Substitutions in a minibinder against a GlnB-like protein

The surface this binder covers is mostly beta strand: a sheet face with hydrophobic and basic side chains, and an adjoining strand-loop-strand segment whose backbone is available for hydrogen bonding. It belongs to nitrogen fixation nifHD2 region GlnB-like protein 1 from Methanosarcina barkeri. Every structure and binding effect described here is computed, not measured.

Target sequence: MKMVRAILRPEWTEEVTDGLAEAGYYSLTKINVFGRGKQKGITVGDVHYDELAKTMIMMAVEDEAVDKVIKIISGKAYTGNMGDGKIFVNTIEAAYTISSGEKGL

Starting minibinder, 87 residues: GIEDYLLTVEVEQEDDKGNYRIDFDVENKKKPSEFELDYYAEPGAINGIVWILVHAEDLDTGQEVLYDVLVNTKTLTAETINAFILQ

Here is the predicted structure of the unmutated complex.
């Protein structure tokens, strides 16, 4: 199991989620974030986010789905310019469904 | 592995209007390395907690590390809850 975390320009998020849904990947969470790089730290709280706003898509997927999900996200979000985003992939040790108590995705 | 990298987090109240400064430092325990850091944070606190995703690249080895950090704005402390070697 893998967590896929994609940092996207807000204006491309719908096209990305539509592409994922078309391929059968409906289960995802969207989170509004602000991004900052190449500095020692970050200020949080009452900060202006308009120029730095991004959308994060979070998905838990089986290992076999990772390459397909990455290709869909990258294909929909690509402009060739700086700020197209990043995709982070990390392992999930365990997952549990609250309603059923079942382990796994 | 991940045990070769140390993330240090410092938290302070920046003003009396609910703004906080969070400073990050990453070191490679096995060799002096220069790091490039990127941050992705939720715009505000939830129950006094701010979640921050930290991406660190060791510019000397090319190794990338990903951290999930929870900042407690009430106690001015931080906890690293996940750390991953990327690739």
């Amino acid at each position: 199991m893998k967590m896929v975390r994609a940092i996207l320009r807000p204006e491309w998020t719908e096209e990305v989620t539509d592409g994922l849904a078309e391929a059968g990947y409906y289960s995802l969470t969207k989170i509004n974030v602000f991004g900052r790089g190449k500095q020692k730290g970050i200020t949080v709280g009452d900060v202006h986010y308009d120029e730095l706003a991004k959308t994060m898509i979070m998905m838990a997927v089986e290992d076999e789905a990772v390459d397909k999900v990455i290709k869909i996200i990258s294909g929909k979000a690509y402009t060739g310019n700086m700020g197209d985003g990043k995709i982070f992939v990390n392992t999930i040790e365990a997952a549990y469904t609250i309603s059923s108590g079942e382990k796994g995705l | 592995g991940i045990e070769d990298y140390l993330l240090t987090v410092e938290v302070e109240q920046e003003d009396d209007k609910g703004n906080y400064r969070i400073d990050f430092d990453v070191e490679n325990k096995k060799k002096p390395s220069e790091f490039e850091l990127d941050y992705y944070a939720e715009p505000g606190a939830i129950n006094g907690i701010v979640w921050i995703l930290v991406h660190a690249e060791d510019l000397d080895t090319g190794q990338e590390v990903l951290y999930d950090v929870l900042v407690n704005t009430k106690t001015l402390t931080a906890e690293t809850i996940n750390a991953f070697i990327l690739q």

Each mutant is made from, and compared with, the template, meaning the best design so far. Target residues are always labelled as such; all others belong to the binder.

1. In the starting design, A41 pairs its backbone with target F34, and D68 forms a salt bridge with target R5. Good or bad for predicted binding: A41F/D68F? Prediction: neither, and the template stays. F41 keeps the pairing and reaches target F34, I42, V44 and Y49, while F68 rests against target R5. Added hydrophobic contact may offset the lost salt bridge, but neither substitution is tested alone.

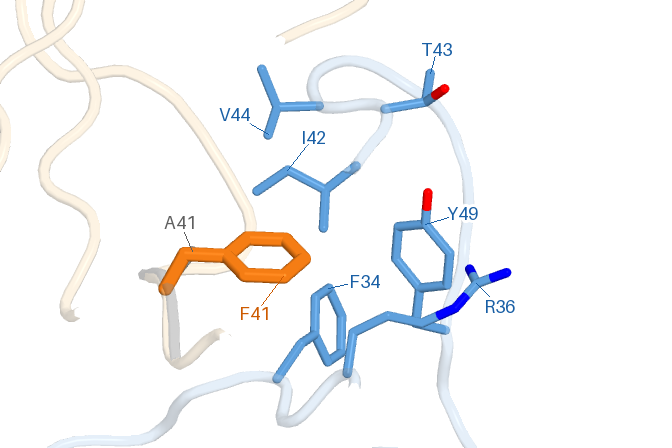
A41F near target F34, I42, V44 and Y49, with the old side chain gray, the new one orange and target residues blue. Each close-up shows one of several predicted models, with close polar atoms joined by dashes; the text goes by what most predictions agree on, which may be fewer bonds.

2. I22 pairs with the backbone of target I42 and leans on target V44, while D38 lies against target G37. Would ordering I22W/D38E be expected to give a better binder? Prediction: no, a far worse one. The mutant cannot be placed reliably on the target. Tryptophan may be too bulky for the space isoleucine fills, although D38E could also contribute.

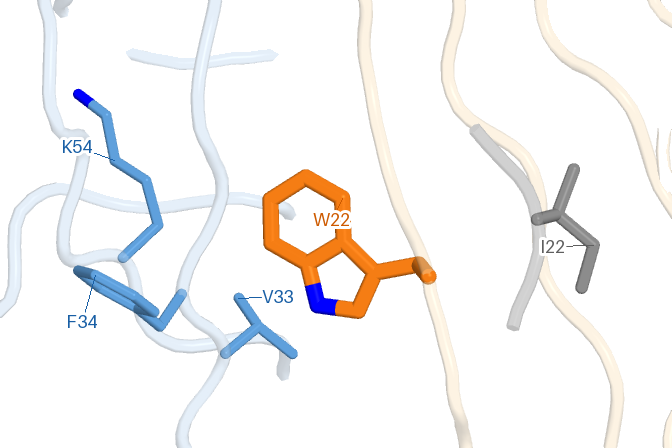
I22W with target V33, F34 and K54, the old binder overlaid on the new pose.

3. Y20 pairs with the backbone of target V44. Y39 pairs with target R36, lies along target R36 and Q39 through I42, and hydrogen bonds to the backbone of target Q39 and K40. Is modelled binding worse or better with Y20H/Y39L? Prediction: far worse. No dependable complex emerges, so there are no contacts to show which substitution is responsible.

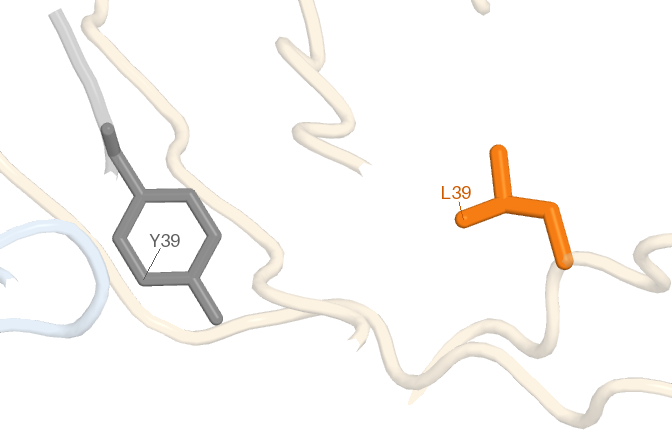
Y39L, with the old binder overlaid on the new pose.

4. P43, in a loop, only grazes target N32, F34 and G45. If we introduce P43I, does predicted binding go down? Prediction: no, it goes up, and this mutant becomes the template. I43 makes a backbone hydrogen bond with target N32 and contacts target N32, V33, F34 and Y49. Elsewhere, G18 gains a backbone bond with target D46. Proline has no amide hydrogen and restricts the chain, so replacing it probably lets the strand pairing extend.

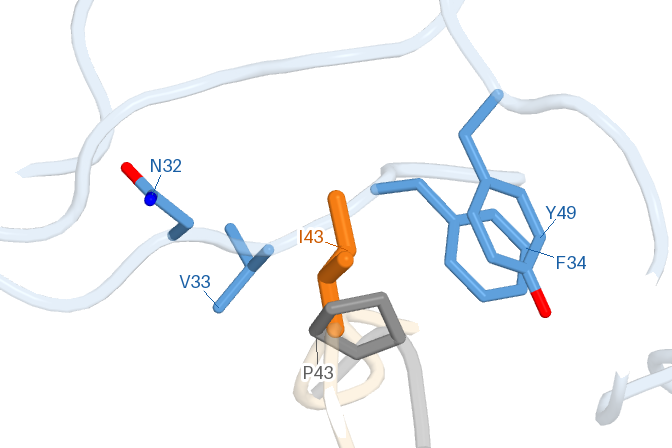
P43I beside target N32, V33, F34 and Y49.

5. The loop residue E14 touches and hydrogen bonds to target T43. Is E14Y predicted to strengthen or weaken binding? Prediction: neither; it stays about the same, and E14 is retained. Tyrosine keeps the contact without the hydrogen bond. R21 now bonds to target T43, which may compensate.

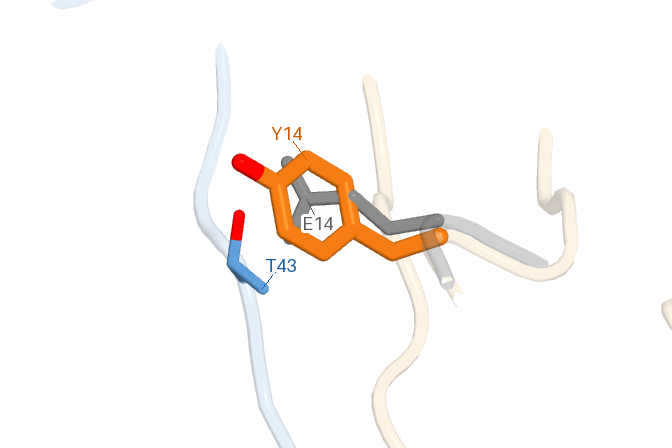
E14Y next to target T43.

6. L66, on the binder's fifth strand, sits against target F88. Good or bad for computed binding: L66V? Prediction: neither good nor bad, so the template is unchanged. Valine still reaches target F88, suggesting that a smaller hydrophobic side chain is enough here.

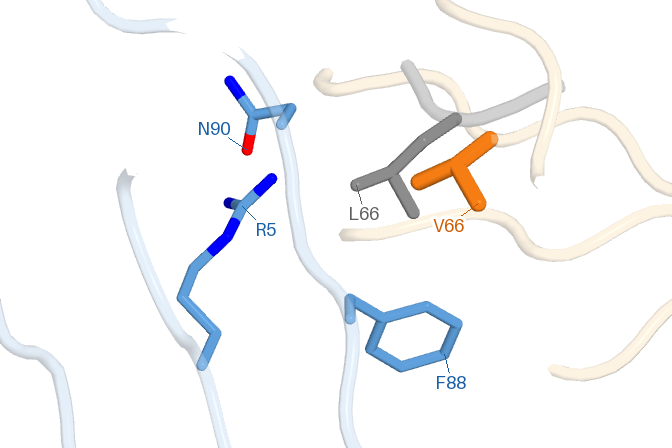
L66V with target R5, F88 and N90.

7. H55, on the fourth strand, touches target F88, and F84, on the sixth, touches target N90. Should we expect a better binder from H55E/F84Y? Prediction: no, a slightly worse one. Both contacts survive, E55 adds a salt bridge to target K86, and Y84 hydrogen bonds to target N90, while I22 loses touch with target V44. The new polar interactions may not repay the cost of stripping water from these groups.

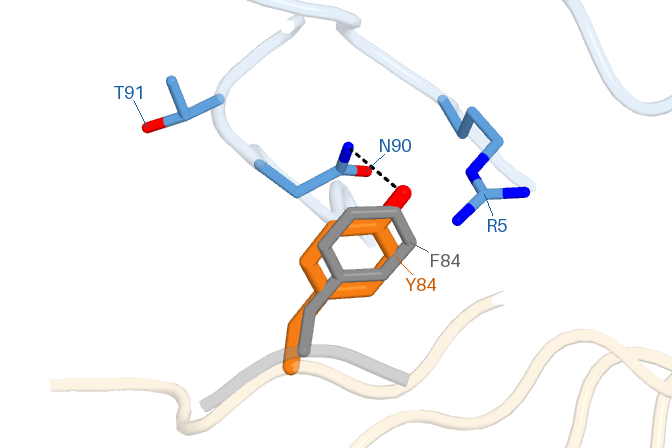
F84Y near target R5, N90 and T91.

8. Y39, on the third strand, lies along target R36 and Q39 through I42, bonding to their stretch of backbone. I43 contacts target N32 through F34 and Y49. Is predicted binding worse or better with Y39I/I43Q? Prediction: better, and both substitutions enter the template. I39 stays paired with target R36 and touches target K40, G41 and I42. The tyrosine's other hydrogen bonds go, but L37 now pairs with target Q39. Q43 stays paired with target N32 and adds a hydrogen bond to the backbone of target V33. The gain could come from a compact, strand-favoring isoleucine, from glutamine's amide, or from both.

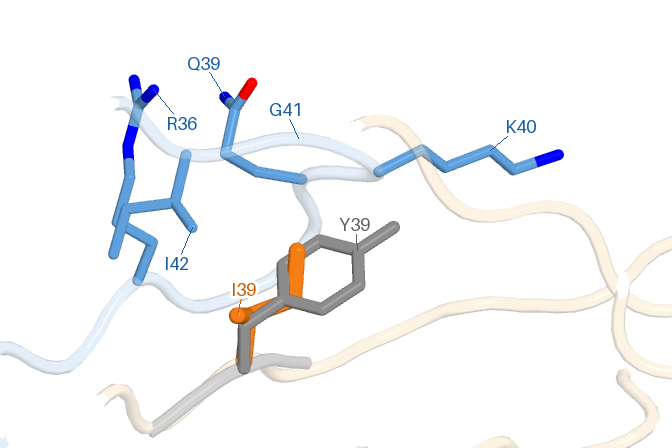
Y39I among target R36, Q39, K40, G41 and I42.

9. L37, on the third strand, pairs with the backbone of target K38 and Q39 and rests on target K40. With L37H, does modelled binding go down? Prediction: yes, it drops. Histidine keeps all of these contacts, so they do not explain the result. Farther away, E14 loosens against target T43 and N19 loses target V47, which may point to a small shift in the fit.

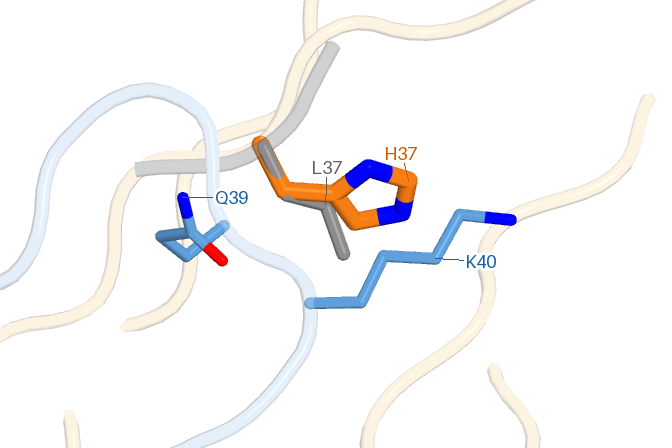
L37H beside target Q39 and K40.

10. I22, on the second strand, pairs with target I42 and touches target V44. Is I22Y predicted to strengthen or weaken binding? Prediction: to weaken it greatly. The binder has no trustworthy placement. Together with the mutant containing I22W, this single substitution suggests that the site suits a branched aliphatic side chain and has little room for a large ring.

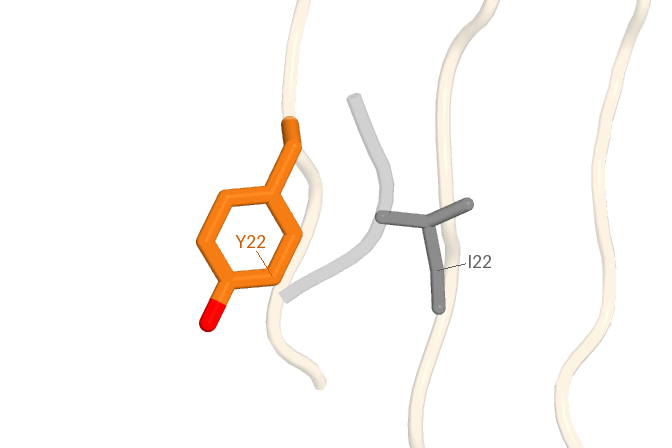
I22Y, with the old binder superimposed on the new pose.

11. R21, also on the second strand, lies over target G41 and I42, close to the like charge of target R36. Good or bad for predicted binding: R21K? Prediction: very bad on this template. The bound arrangement becomes uncertain. No contacts are available to explain so large an effect from a substitution that keeps the charge, and its size deserves caution.

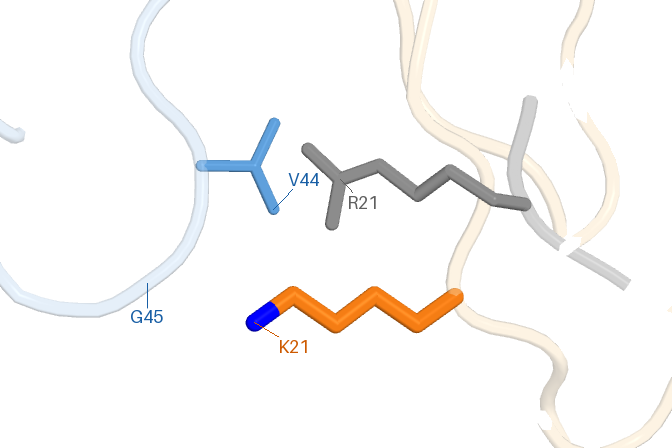
R21K with target V44 and G45, the old binder overlaid on the new pose.

12. D38, on the third strand, touches target G37, hydrogen bonds to the backbone of target K38 and forms a salt bridge with target K86. Would ordering D38Y be expected to give a better binder? Prediction: no, a worse one. Tyrosine lies against target G37 and K38 but makes neither polar interaction. Although E64 takes up a salt bridge with target K86, the small carboxylate at position 38 seems better suited to this basic patch.

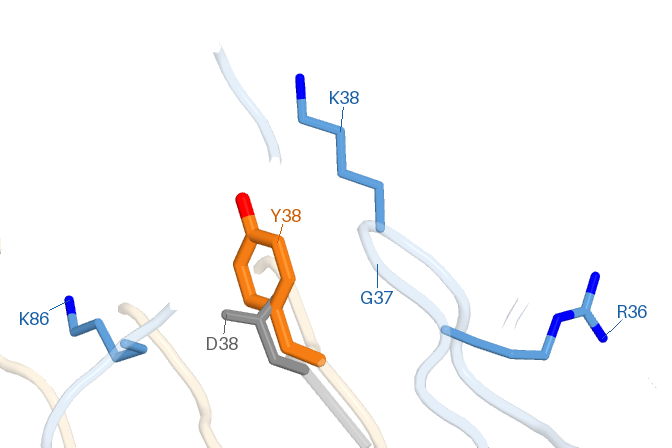
D38Y near target R36, G37, K38 and K86.

13. F84 rests on target N90. Is computed binding worse or better with F84Y alone? Prediction: neither; it is essentially unchanged, and F84 stays. Tyrosine touches the same residue, this time without a hydrogen bond. That points to H55E as the source of the slight loss in mutant 7, though the templates differ.

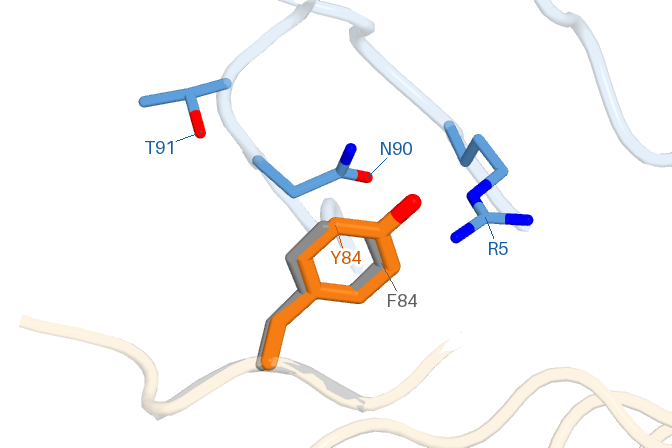
F84Y with target R5, N90 and T91.

14. N19, at the start of the second strand, hydrogen bonds to the backbone of target D46 and V47 and touches the latter. If we introduce N19R, does predicted binding go down? Prediction: no, it goes up, and R19 joins the template. Arginine gives up those hydrogen bonds but spans target T43 and V47. Its long side chain probably covers more surface. Its charge may also suit nearby target D46, although no salt bridge appears.

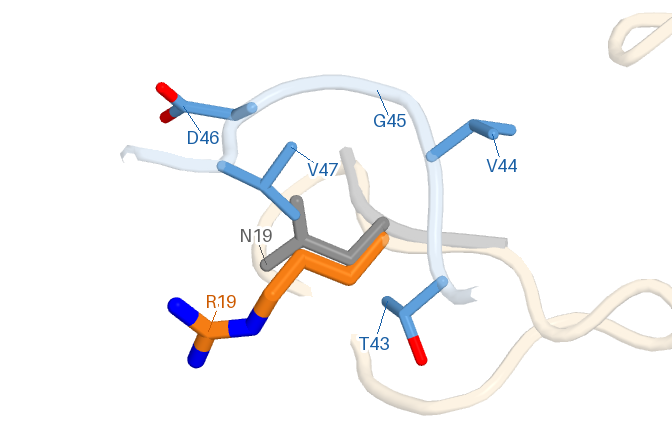
N19R alongside target T43, V44, G45, D46 and V47.

15. I39 contacts target K40, G41 and I42, and A41, on the same strand, also touches target I42. Is I39Y/A41V predicted to strengthen or weaken binding? Prediction: to weaken it sharply. Tyrosine regains its hydrogen bonds to target Q39 and K40, and V41 touches target V44 in place of I42. Backbone bonds are lost between L37 and target Q39 and between G18 and target D46. Earlier designs tolerate Y39 and even F41, so size alone is an unlikely cause; this combination may pull the paired segment out of alignment.

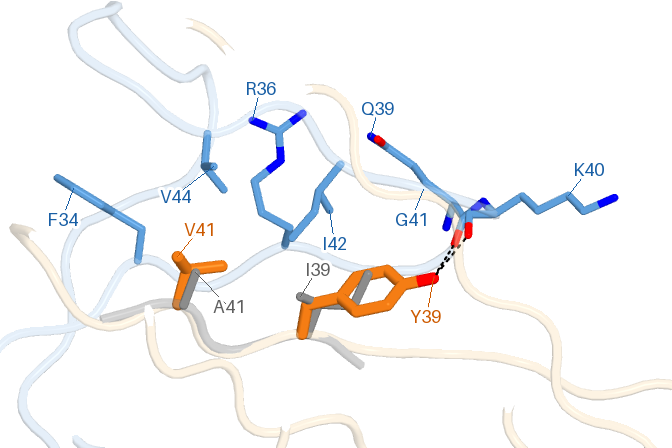
I39Y/A41V with target F34, R36, Q39, K40, I42 and V44.

16. Y20 pairs with target V44, while W51, on the fourth strand, nestles against target I31, M56 and M58. Good or bad for modelled binding: Y20Q/W51M? Prediction: very bad. No convincing complex is found. Methionine may cover the hydrophobic patch less well than tryptophan's broad ring. However, both mutants that replace Y20 lose their placement, so either substitution could be responsible.

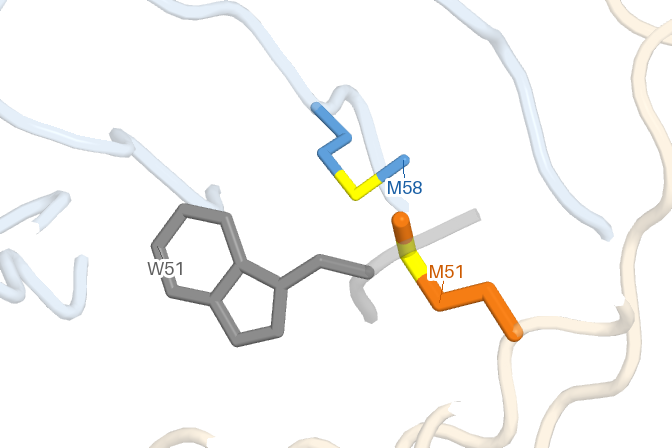
W51M with target M58, the old binder superimposed on the new pose.

17. R21 still lies over target G41 and I42, near the positive charge of target R36. Should we expect a better binder from R21W? Prediction: no, a worse one. Tryptophan removes the like charge, keeps both contacts and reaches target T43. Meanwhile R19 leaves target T43 and bonds to the backbone of target D46. The ring may be displacing its neighbor from a useful contact.

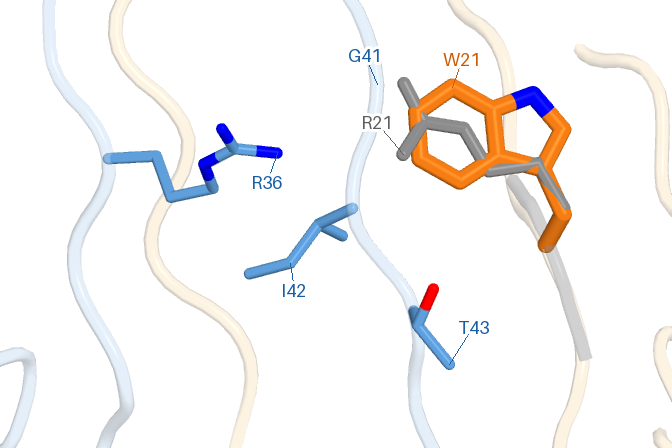
R21W near target R36, G41, I42 and T43.

18. Y40, on the third strand, sits among target I7, V33, G35 and F88. Is predicted binding worse or better with Y40E? Prediction: far worse. Glutamate forms a salt bridge with target K54 but, of the old contacts, keeps only target V33. A charged group is probably a poor replacement for an aromatic ring on this nonpolar surface, even with a partner nearby.

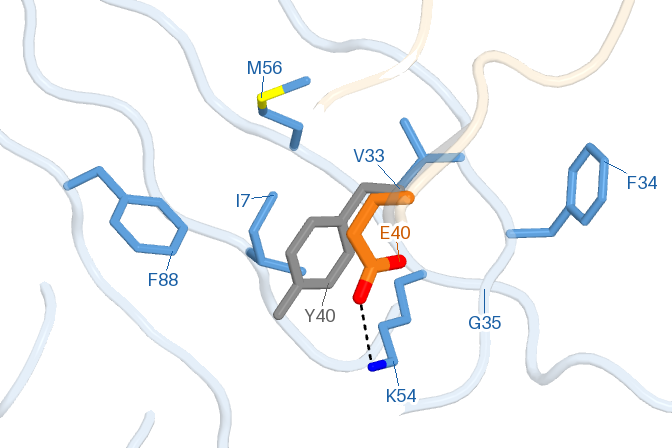
Y40E among target I7, V33, G35, K54 and F88.

19. R21 touches target G41 and I42, as it does before mutant 11, but the template now carries R19. With R21K here, does computed binding go down? Prediction: yes, slightly. Lysine only brushes target I42 and T43, and R19 loses its contact with target T43. Arginine seems to fit this spot better than lysine or tryptophan, though the contacts do not explain why lysine costs so much less on this template.

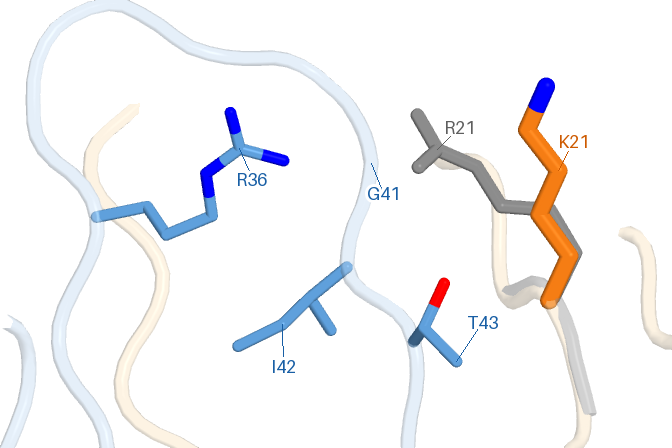
R21K beside target R36, G41, I42 and T43.

The best design overall is mutant 14. It carries N19R/Y39I/P43Q relative to the start, is predicted to bind far better, and has a confidently modelled interface.

Final sequence: GIEDYLLTVEVEQEDDKGRYRIDFDVENKKKPSEFELDIYAEQGAINGIVWILVHAEDLDTGQEVLYDVLVNTKTLTAETINAFILQ

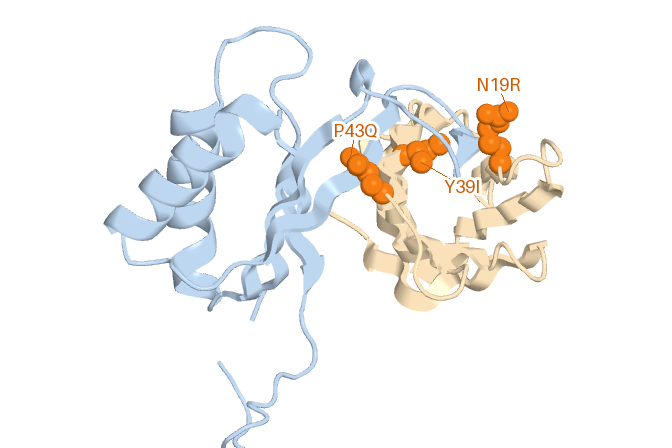
The whole final complex, with the target pale blue, the binder pale orange and the side chains of N19R/Y39I/P43Q as orange spheres.

The predictions favor a binder that pairs its backbone with both arms of the target's strand-loop-strand segment. G18, Y20, I22 and F24 follow target D46 back to K40, while L37, I39, A41 and Q43 follow target Q39 back to N32. Position 43 does better with a residue that can join this pairing than with proline, and isoleucine at 39 with glutamine at 43 is favored as a combination. Along these strands the preferred side chains are arginine at 19 and 21, aliphatic ones at 22 and 37, and aspartate at 38, facing target K86.

On the sheet face, the predictions favor an aromatic ring at 40 over target I7, V33 and F88. The best design also keeps W51 and L53 on the neighboring hydrophobic patch. Y20 and W51 are prudent to retain, although neither is tested alone. Positions 14, 66 and 84 tolerate the substitutions tried without gaining from them.

The things to avoid are a large ring at 22, a negative charge at 40, histidine at 37, tyrosine at 38, and lysine or tryptophan at 21. In these predictions, a new salt bridge or hydrogen bond is no assurance of stronger binding when it comes at the expense of backbone pairing or hydrophobic cover.